The target was a C-type lectin domain of mouse macrophage mannose receptor 1: YGKSSYSLMKLKLPWHEAETYCKDHTSLLASILDPYSNAFAWMKMHPFNVPIWIALNSNLTNNEYTWTDRWRVRYTNWGADEPKLKSACVYMDVDGYWRTSYCNESFYFLCK

The starting binder was a nanobody (VHH): QVQLVESGGGLVQAGGSLRLACIASGRTFSIFQMAWFRQAPGKEREFVAAIMSNSGRAYYGESVKGRFTISRDNAKNTVYLQMNRLKPEDTAVYFCAALLPGGMFNGEPESYNFWGQGTQVTVSS

Here is the predicted structure of the unmutated complex.
Amino acid sequence: YGKSSYSLMKLKLPWHEAETYCKDHTSLLASILDPYSNAFAWMKMHPFNVPIWIALNSNLTNNEYTWTDRWRVRYTNWGADEPKLKSACVYMDVDGYWRTSYCNESFYFLCK
Amino acid sequence: QVQLVESGGGLVQAGGSLRLACIASGRTFSIFQMAWFRQAPGKEREFVAAIMSNSGRAYYGESVKGRFTISRDNAKNTVYLQMNRLKPEDTAVYFCAALLPGGMFNGEPESYNFWGQGTQVTVSS
């Protein structure tokens, strides 16, 4: 049901442009709130073997990671040694784990 | 229904510029997301650029970002593609496409509801 609402955007954009793009289509950059959602998001990207932006970034003032749709961050799926960057944006890598990158890097992305 | 007609294609030398136009029939042009795609011989259609109806924001494919500019003039029912610093790999048939409100663009041609017939752009070295 709700998991089928994830849509992979096969357009490489910087994180902030990806967020705006989803909003322009009456959608939001995807937040991932539980392991089922993580598996479902991974299934959407799996055939293409590409990293994707997700809706997690760090607060510039205190360097805390938050979802842009304001859900609390309780579930995480960080890769080894993550989060490693300050003031960073978060992508899901091809293995389904989350990693930090600079927000001006361009990836495909997931809208919900 | 909507009809889309492209113009402005032609032969141009590498490093040159060309401006494509796509004129839409019908009074509902202002509500469509408009896009350009291209197709080189033996290749799949490639996303080039899109311009939103609601925000007017433009989005670009990675291979053309910084060189191409999409714009629209709702009064003339026209979308434009300004192509600068053209390269031989930009050689393709360029198609205008329109997406109805409420549709989700995912970078695939199948998302678009209406298409023009295309205009040839050839960039010589």
């Amino acid at each position: 049901y709700g998991k089928s609402s994830y849509s992979l955007m096969k357009l490489k954009l910087p994180w902030h442009e990806a967020e705006t793009y989803c909003k322009d289509h009456t959608s939001l950059l995807a937040s991932i709130l539980d392991p089922y959602s993580n598996a479902f998001a991974w299934m959407k990207m799996h055939p293409f073997n590409v990293p994707i932006w997700i809706a997690l970034n760090s607060n510039l003032t205190n360097n805390e990671y938050t979802w842009t749709d304001r859900w609390r961050v309780r579930y995480t799926n960080w890769g080894a040694d993550e989060p490693k960057l300050k003031s960073a944006c978060v992508y899901m890598d091809v293995d389904g784990y989350w990693r930090t990158s600079y927000c001006n890097e361009s990836f495909y992305f997931l809208c919900k | 229904q909507v009809q889309l007609v492209e113009s402005g294609g032609g032969l141009v030398q590498a490093g040159g510029s060309l401006r494509l136009a796509c004129i839409a029939s019908g009074r509902t042009f202002s509500i469509f997301q408009m896009a350009w795609f291209r197709q080189a011989p033996g290749k799949e259609r490639e996303f080039v650029a899109a311009i939103m109806s609601n925000s007017g924001r433009a989005y670009y494919g990675e291979s053309v970002k910084g060189r191409f500019t999409i714009s629209r003039d709702n009064a003339k029912n026209t979308v434009y593609l300004q192509m600068n610093r053209l390269k031989p790999e930009d050689t393709a048939v360029y198609f205008c496409a329109a997406l109805l409100p409420g549709g989700m663009f995912n970078g695939e041609p199948e998302s678009y509801n209406f298409w023009g017939q295309g205009t040839q752009v050839t960039v010589s070295s």

The site on the target comprised helical residues T20, Y21, D24, H25 and F48, strand residues S7, L8 and M9, and loop residues K10 to L13, S27 and S106. Every structure and binding outcome described here was computed, and none was measured. Numbering runs sequentially along each chain, without an antibody scheme, and all substitutions were in the binder. The starting nanobody could not be placed reliably on the target.

## Variant 1: Y59A

Y59A cut a CDR2 tyrosine, whose contacts were undefined in the starting design, back to a methyl group. Predicted binding was weaker. No dependable binding mode emerged, so any role for the lost ring could only be guessed at.

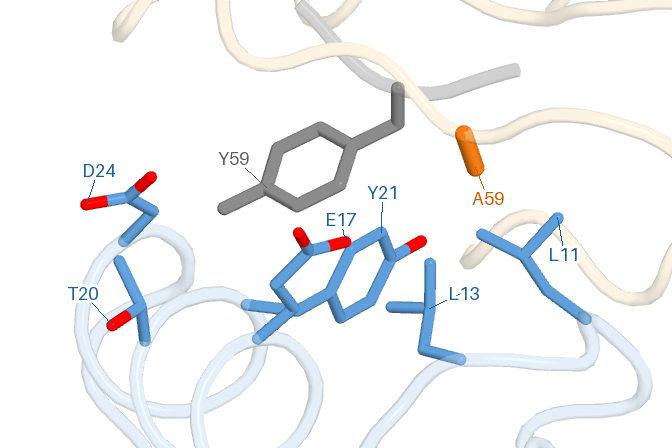
Y59A is shown with the old side chain in gray, the new one in orange, and target residues including L13, Y21 and D24 in blue. Dashes in these pictures mark polar contacts in a single prediction; the text counts only contacts that most of the models share.

## Variant 2: Y59R and G107L

This variant paired Y59R in CDR2 with G107L in CDR3, neither position having known partners. Predicted affinity fell relative to the start. The complex remained uncertain, and the effect of the added charge could not be separated from that of replacing a flexible glycine.

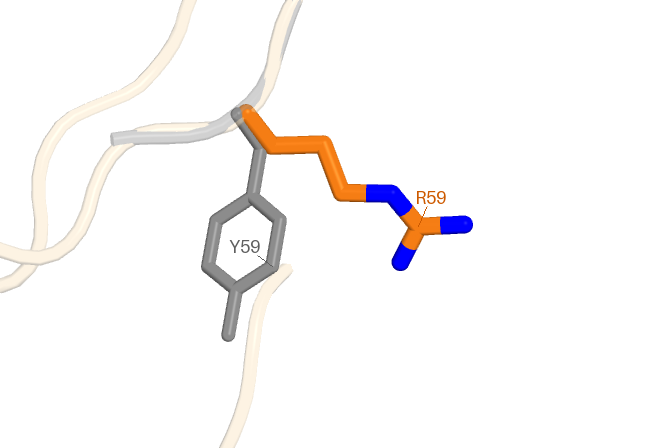
Y59R is shown with the old binder overlaid on the new pose and no target residue near enough to draw.

## Variant 3: M52E

M52E put a carboxylate in place of a CDR2 methionine with no assignable contacts. The substitution was predicted to be deleterious. Losing a pliable nonpolar side chain may have mattered, but there was no trustworthy structure to check that against.

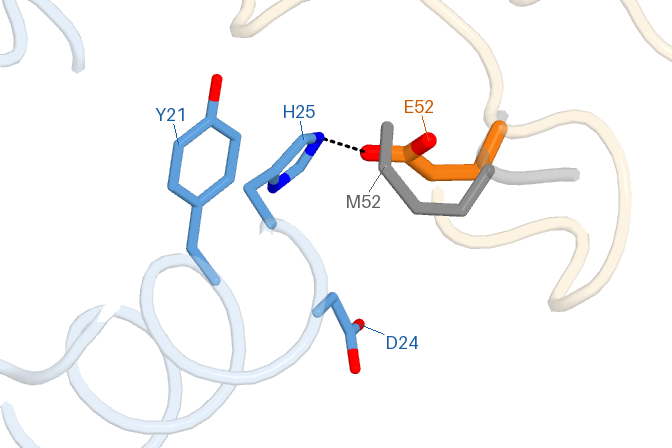
M52E is shown beside target Y21, D24 and H25.

## Variant 4: Y59G

Y59G removed the tyrosine side chain altogether, again with no starting contacts to go on. It was expected to reduce affinity. The binder's position stayed unresolved, although the agreement with Y59A suggested that the side chain contributed something.

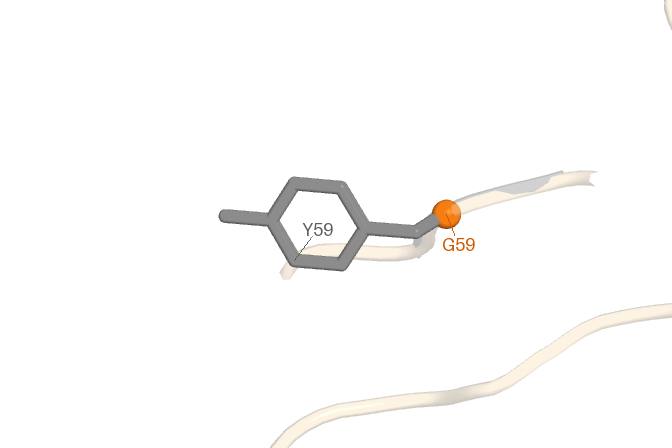
Y59G is shown with the old binder superimposed on the new pose, without any target residue in drawing range.

## Variant 5: M52R

M52R introduced a positive charge at the CDR2 methionine, whose partners were still unknown. Against the starting design, this was computed to be unfavorable, and it gave no reliable complex. Since both charges had fared poorly, a preference for an uncharged residue was a reasonable inference.

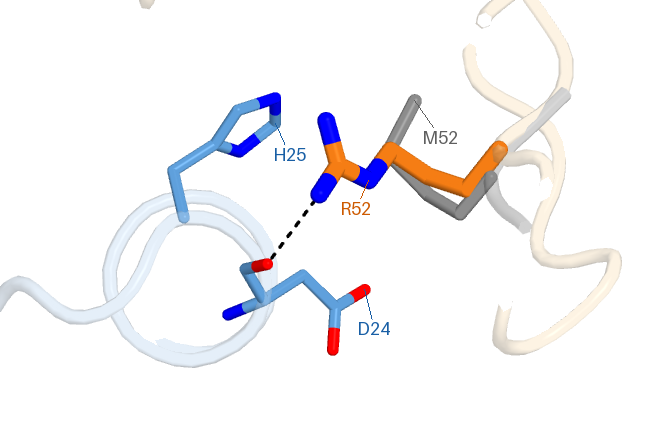
M52R is shown near target D24 and H25.

## Variant 6: S55M and N106H

S55M in CDR2 and N106H in CDR3 enlarged two polar residues with undetermined contacts. Predicted binding was weaker, leaving the start as the best design so far. Without a credible pose, neither substitution could be singled out as the cause.

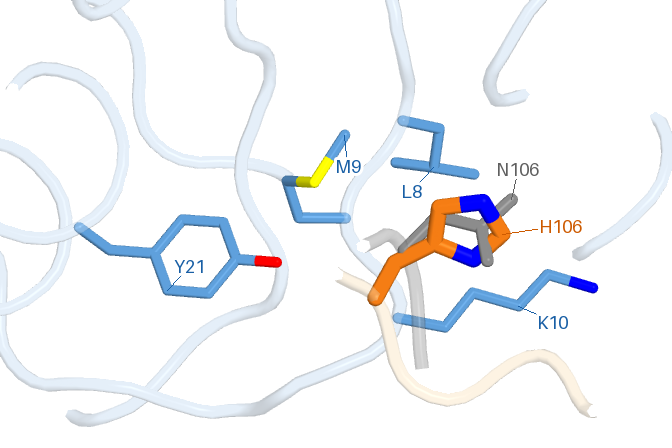
N106H is shown with target L8, M9, K10 and Y21.

## Variant 7: S53W and S55T

Two CDR2 serines without established contacts were changed together, S53W adding an indole and S55T a branching methyl group. Predicted affinity rose, and this became the best design so far, with both substitutions carried forward.

The nanobody now had a defined position on the target, yet neither W53 nor T55 made a consistent contact with it. The larger side chains may have restricted CDR2 to a shape that presented its other residues well. The contacts did not establish that, or show which substitution was responsible.

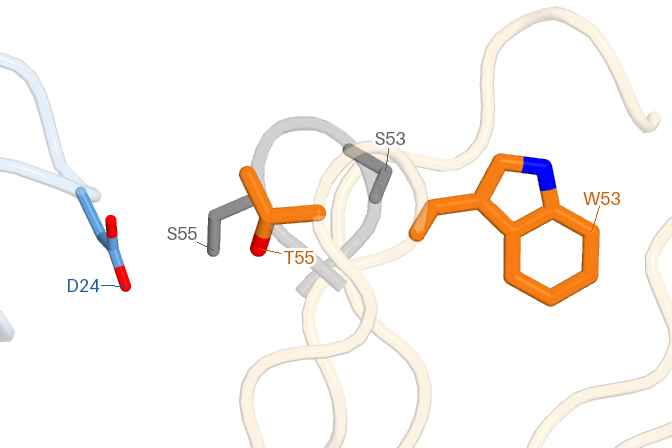
S53W and S55T are shown with target D24.

## Variant 8: F105E and G107D

F105E and G107D brought two acids into CDR3. In the best design so far, F105 rested against target L11 and shared a backbone hydrogen bond with target Y21, while G107 only grazed target K10. The pair was predicted to be strongly deleterious.

The defined pose was lost. A carboxylate would be a poor partner for leucine, and aspartate might have strained a turn suited to glycine. Either could have outweighed any attraction to the nearby lysine.

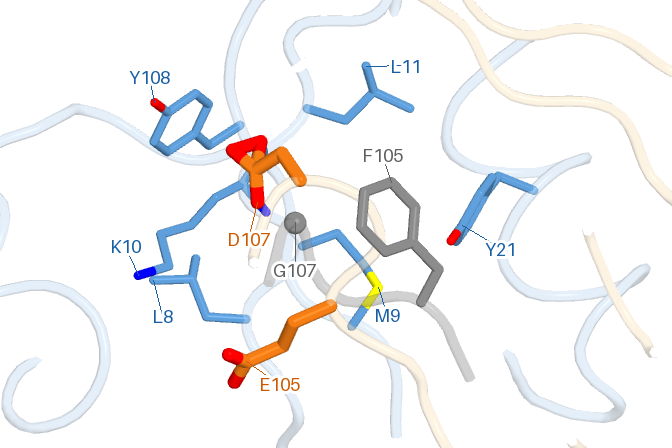
F105E and G107D are shown among target residues including M9, K10, L11 and Y21.

## Variant 9: Q33L

Q33L replaced the CDR1 glutamine that hydrogen-bonded to target H25. Predicted affinity fell sharply, and the binder could no longer be placed with confidence. Leucine is similar in size, but its side chain can neither donate nor accept a hydrogen bond, so it probably left the histidine without a polar partner.

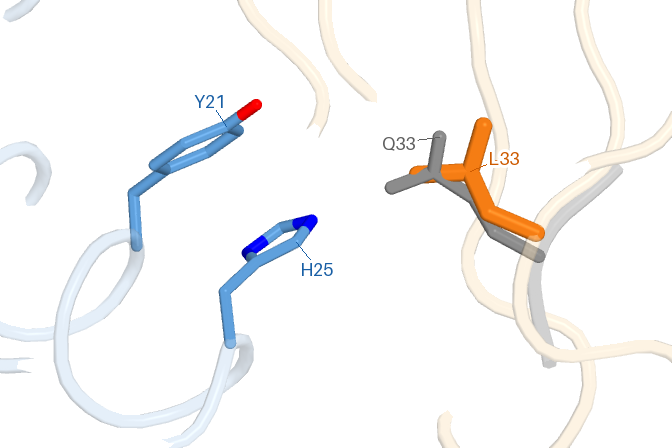
Q33L is shown next to target Y21 and H25.

## Variant 10: N106L

N106L altered a CDR3 asparagine that lay against target M9 and formed a main-chain hydrogen bond with the backbone of target K10. The substitution was computed to be highly unfavorable, with no settled binding mode.

Leucine might seem a good neighbor for methionine, and it retains the backbone groups needed for that bond. However, asparagine tolerates backbone conformations that leucine disfavors, so the loop may have lost the shape that aligned the two chains.

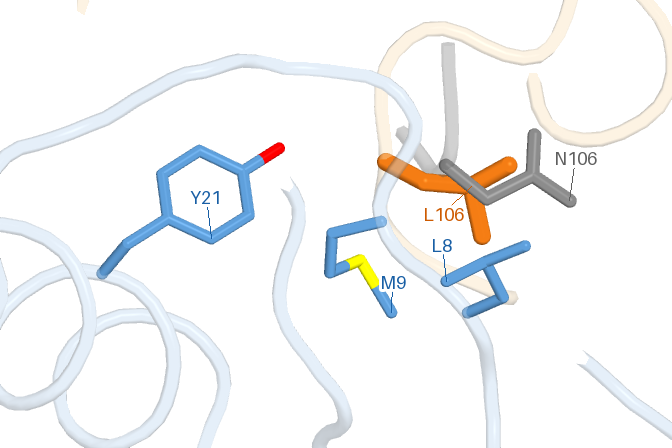
N106L is shown with target L8, M9 and Y21.

## Variant 11: Q33N and W53S

Q33N shortened the amide that reached target H25, while W53S restored serine at a position with no persistent target contact. Predicted binding was much weaker, and the complex became ill-defined. Asparagine may have been too short for the hydrogen bond, or CDR2 may have needed the tryptophan for its shape. This variant could not distinguish the two.

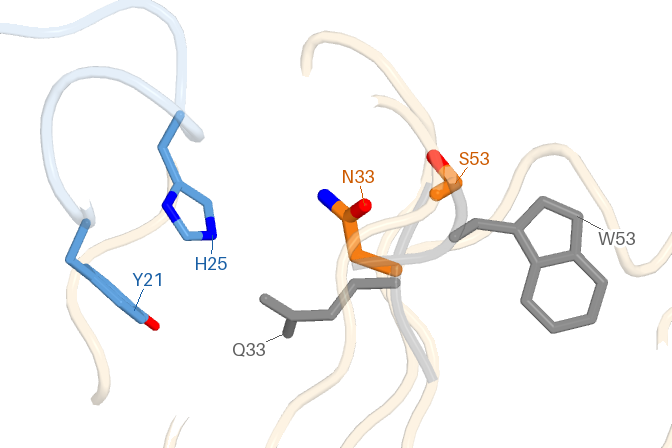
Q33N and W53S are shown with target Y21 and H25.

## Variant 12: Y59N

Y59N exchanged the tyrosine for a small amide. In the best design so far, Y59 packed against target L13 and Y21 and hydrogen-bonded to target D24. The change was expected to reduce affinity greatly.

No reliable contacts could be assigned afterward. Asparagine can still form hydrogen bonds, but it presumably lacked the reach and broad surface needed to cover the leucine and tyrosine opposite.

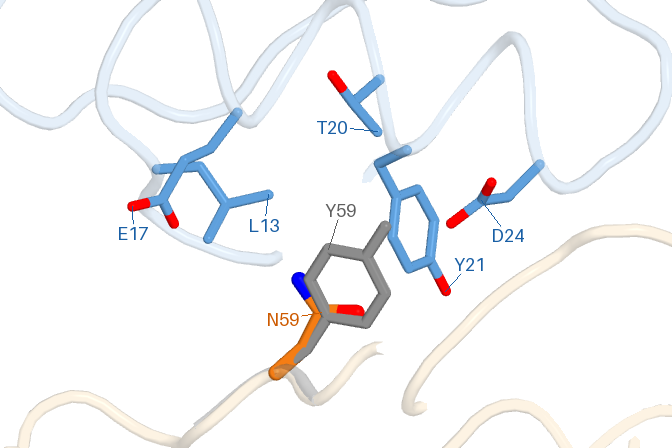
Y59N is overlaid on the earlier design's pose, near target L13, Y21 and D24.

## Variant 13: F105L

F105L kept a hydrophobic residue where phenylalanine had touched target L11 and made a backbone hydrogen bond with target Y21. Predicted affinity fell steeply, and the model no longer settled on a pose. Hydrophobicity alone was apparently insufficient. The size and flatness of the ring may have been important for packing or for supporting CDR3.

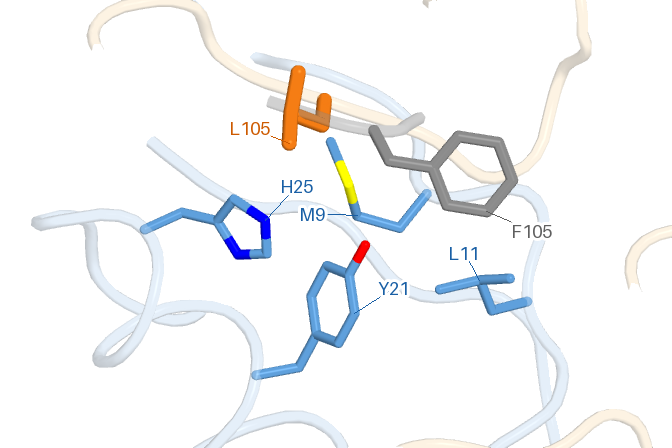
F105L is shown with target M9, L11, Y21 and H25.

## Variant 14: Y59D

Y59D placed a short acid where the tyrosine had met target L13, Y21 and D24. This was predicted to be severely deleterious, and it left the binding mode unresolved. Loss of the ring was the likely cause shared with the other substitutions at this position, perhaps compounded here by repulsion from target D24.

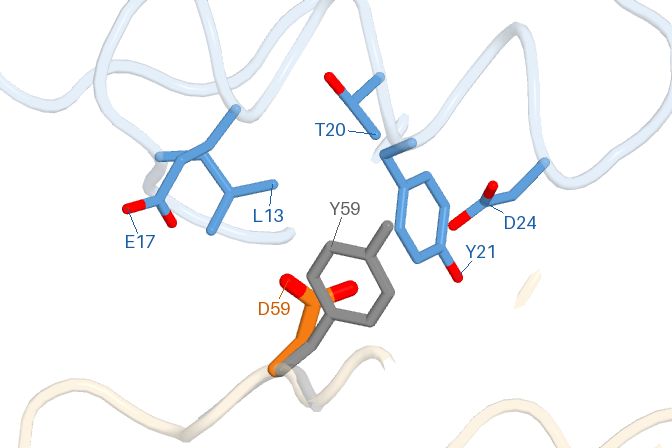
Y59D is superimposed on the earlier design's pose, beside target residues including E17, Y21 and D24.

## Variant 15: Y59P and G103N

Y59P replaced the same tyrosine facing target L13, Y21 and D24, and G103N added a side chain to a CDR3 glycine that brushed target H25. Predicted binding was far weaker, with no convincing placement on the target. Proline removed the aromatic ring and a backbone NH, while asparagine may have crowded the histidine. Their separate effects were unknown.

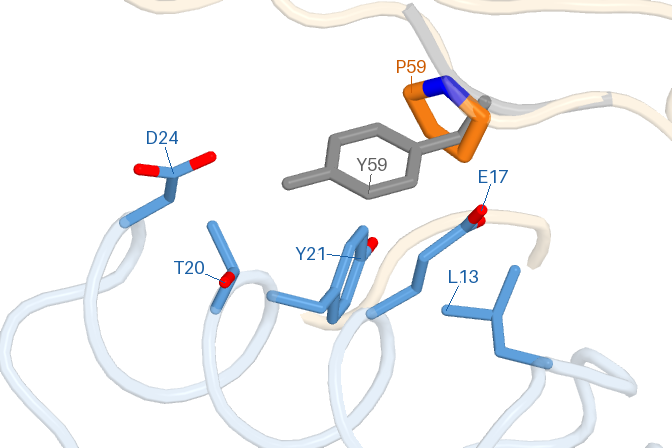
Y59P is laid onto the earlier design's pose, with target L13, T20, Y21 and D24 nearby.

## Variant 16: M104V

M104V shortened a CDR3 methionine that contacted target M9 and H25. It was computed to be unfavorable, so the S53W and S55T variant remained the best design so far. The new complex was too uncertain to interpret, but a short, β-branched valine probably could not span both partners as methionine had.

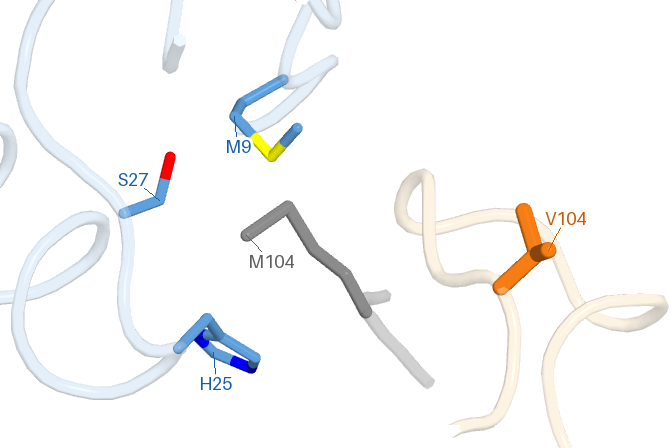
M104V is placed in the earlier design's pose, near target M9, H25 and S27.

## Variant 17: S111T

S111T added a methyl group to a CDR3 serine that had no lasting contact with the target. It was expected to enhance affinity and was carried forward alongside S53W and S55T.

T111 had no regular target partner either, but binder Y59 gained a hydrogen bond to the backbone of target Y21. That suggested an indirect effect, perhaps a change in CDR3 that adjusted how the nanobody sat on the helix.

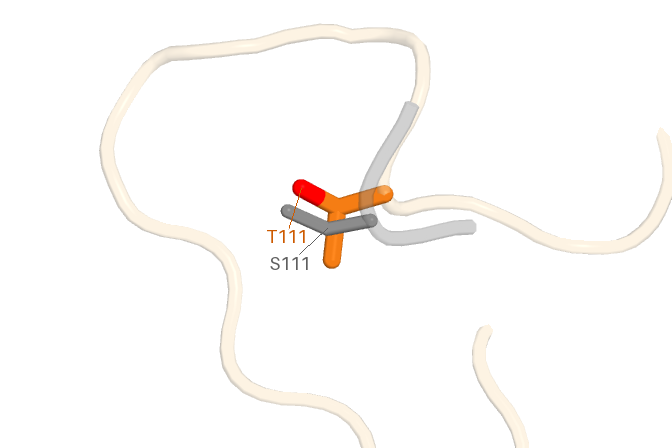
S111T is shown with no target residue close enough to include.

## Variant 18: Y112L

Y112L replaced the neighboring CDR3 tyrosine, which also lacked a stable target contact. The substitution was predicted to be beneficial relative to variant 17, and it was kept.

L112 did not engage the target consistently, but contacts shifted elsewhere. Binder Q33 gained a hydrogen bond to target Y21, and binder M52 gained packing against target H25. Meanwhile, Y59 lost its hydrogen bonds to target D24 and the backbone of target Y21. The smaller residue may have let the loops settle differently, and those Y59 bonds appeared to be dispensable.

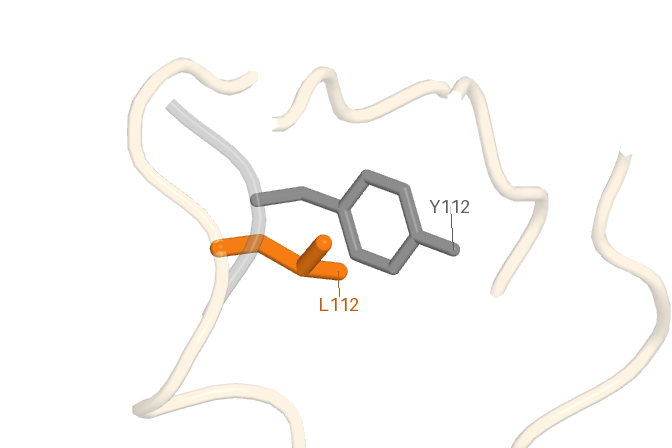
Y112L is shown without target residues, as none lay within drawing range.

## What the predictions favored

The best design overall was variant 18, carrying S53W, S55T, S111T and Y112L: QVQLVESGGGLVQAGGSLRLACIASGRTFSIFQMAWFRQAPGKEREFVAAIMWNTGRAYYGESVKGRFTISRDNAKNTVYLQMNRLKPEDTAVYFCAALLPGGMFNGEPETLNFWGQGTQVTVSS

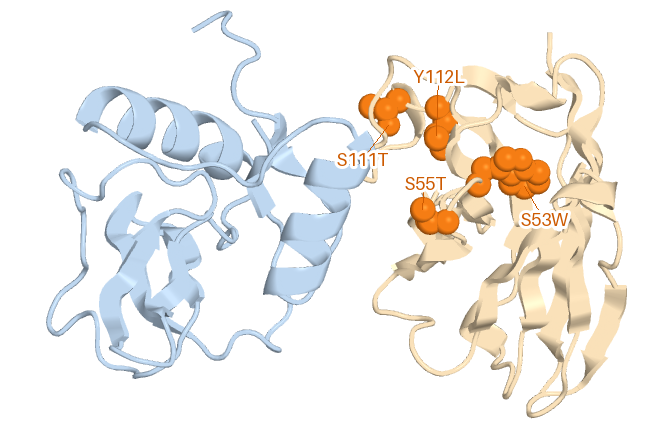
The whole final complex is shown with the target in pale blue, the binder in pale orange, and side chains that differ from the start as orange spheres.

Its predicted binding was far stronger than that of the start, although confidence in the modelled interface was only moderate. None of the retained substitutions made a steady target contact, so they probably acted by positioning residues that were already present.

Along the target helix, the predictions favored packing combined with well-placed polar groups. Binder F32, M52 and M104 lay against target H25, and Q33 hydrogen-bonded to that histidine and to target Y21. Binder R57 rested on target T20 and formed a salt bridge with target D24, which M52 also touched. The Y59 ring covered target L13 and Y21.

Along the target's strand and adjoining loop, binder M104 and N106 contacted M9, and N106 paired its backbone with that of K10. Binder E108 formed a salt bridge with the same lysine, while framework F47 and E62 packed against target L11 and K12, respectively. F105 kept its backbone hydrogen bond with target Y21. The roles of F32, F47, R57, E62 and E108 came from the structure alone, since they were never varied.

For this target, the predictions therefore favored glutamine at binder position 33, long uncharged side chains at 52 and 104, aromatic rings at 59 and 105, and asparagine at 106. They argued against charge at 52, removal of either ring, leucine at 33 or 106, and a short branched residue at 104. The glycines at 103 and 107 seemed safest left alone, though they were changed only in combination. The computed gains came from preserving these contact residues and adjusting the CDR2 and CDR3 positions around them.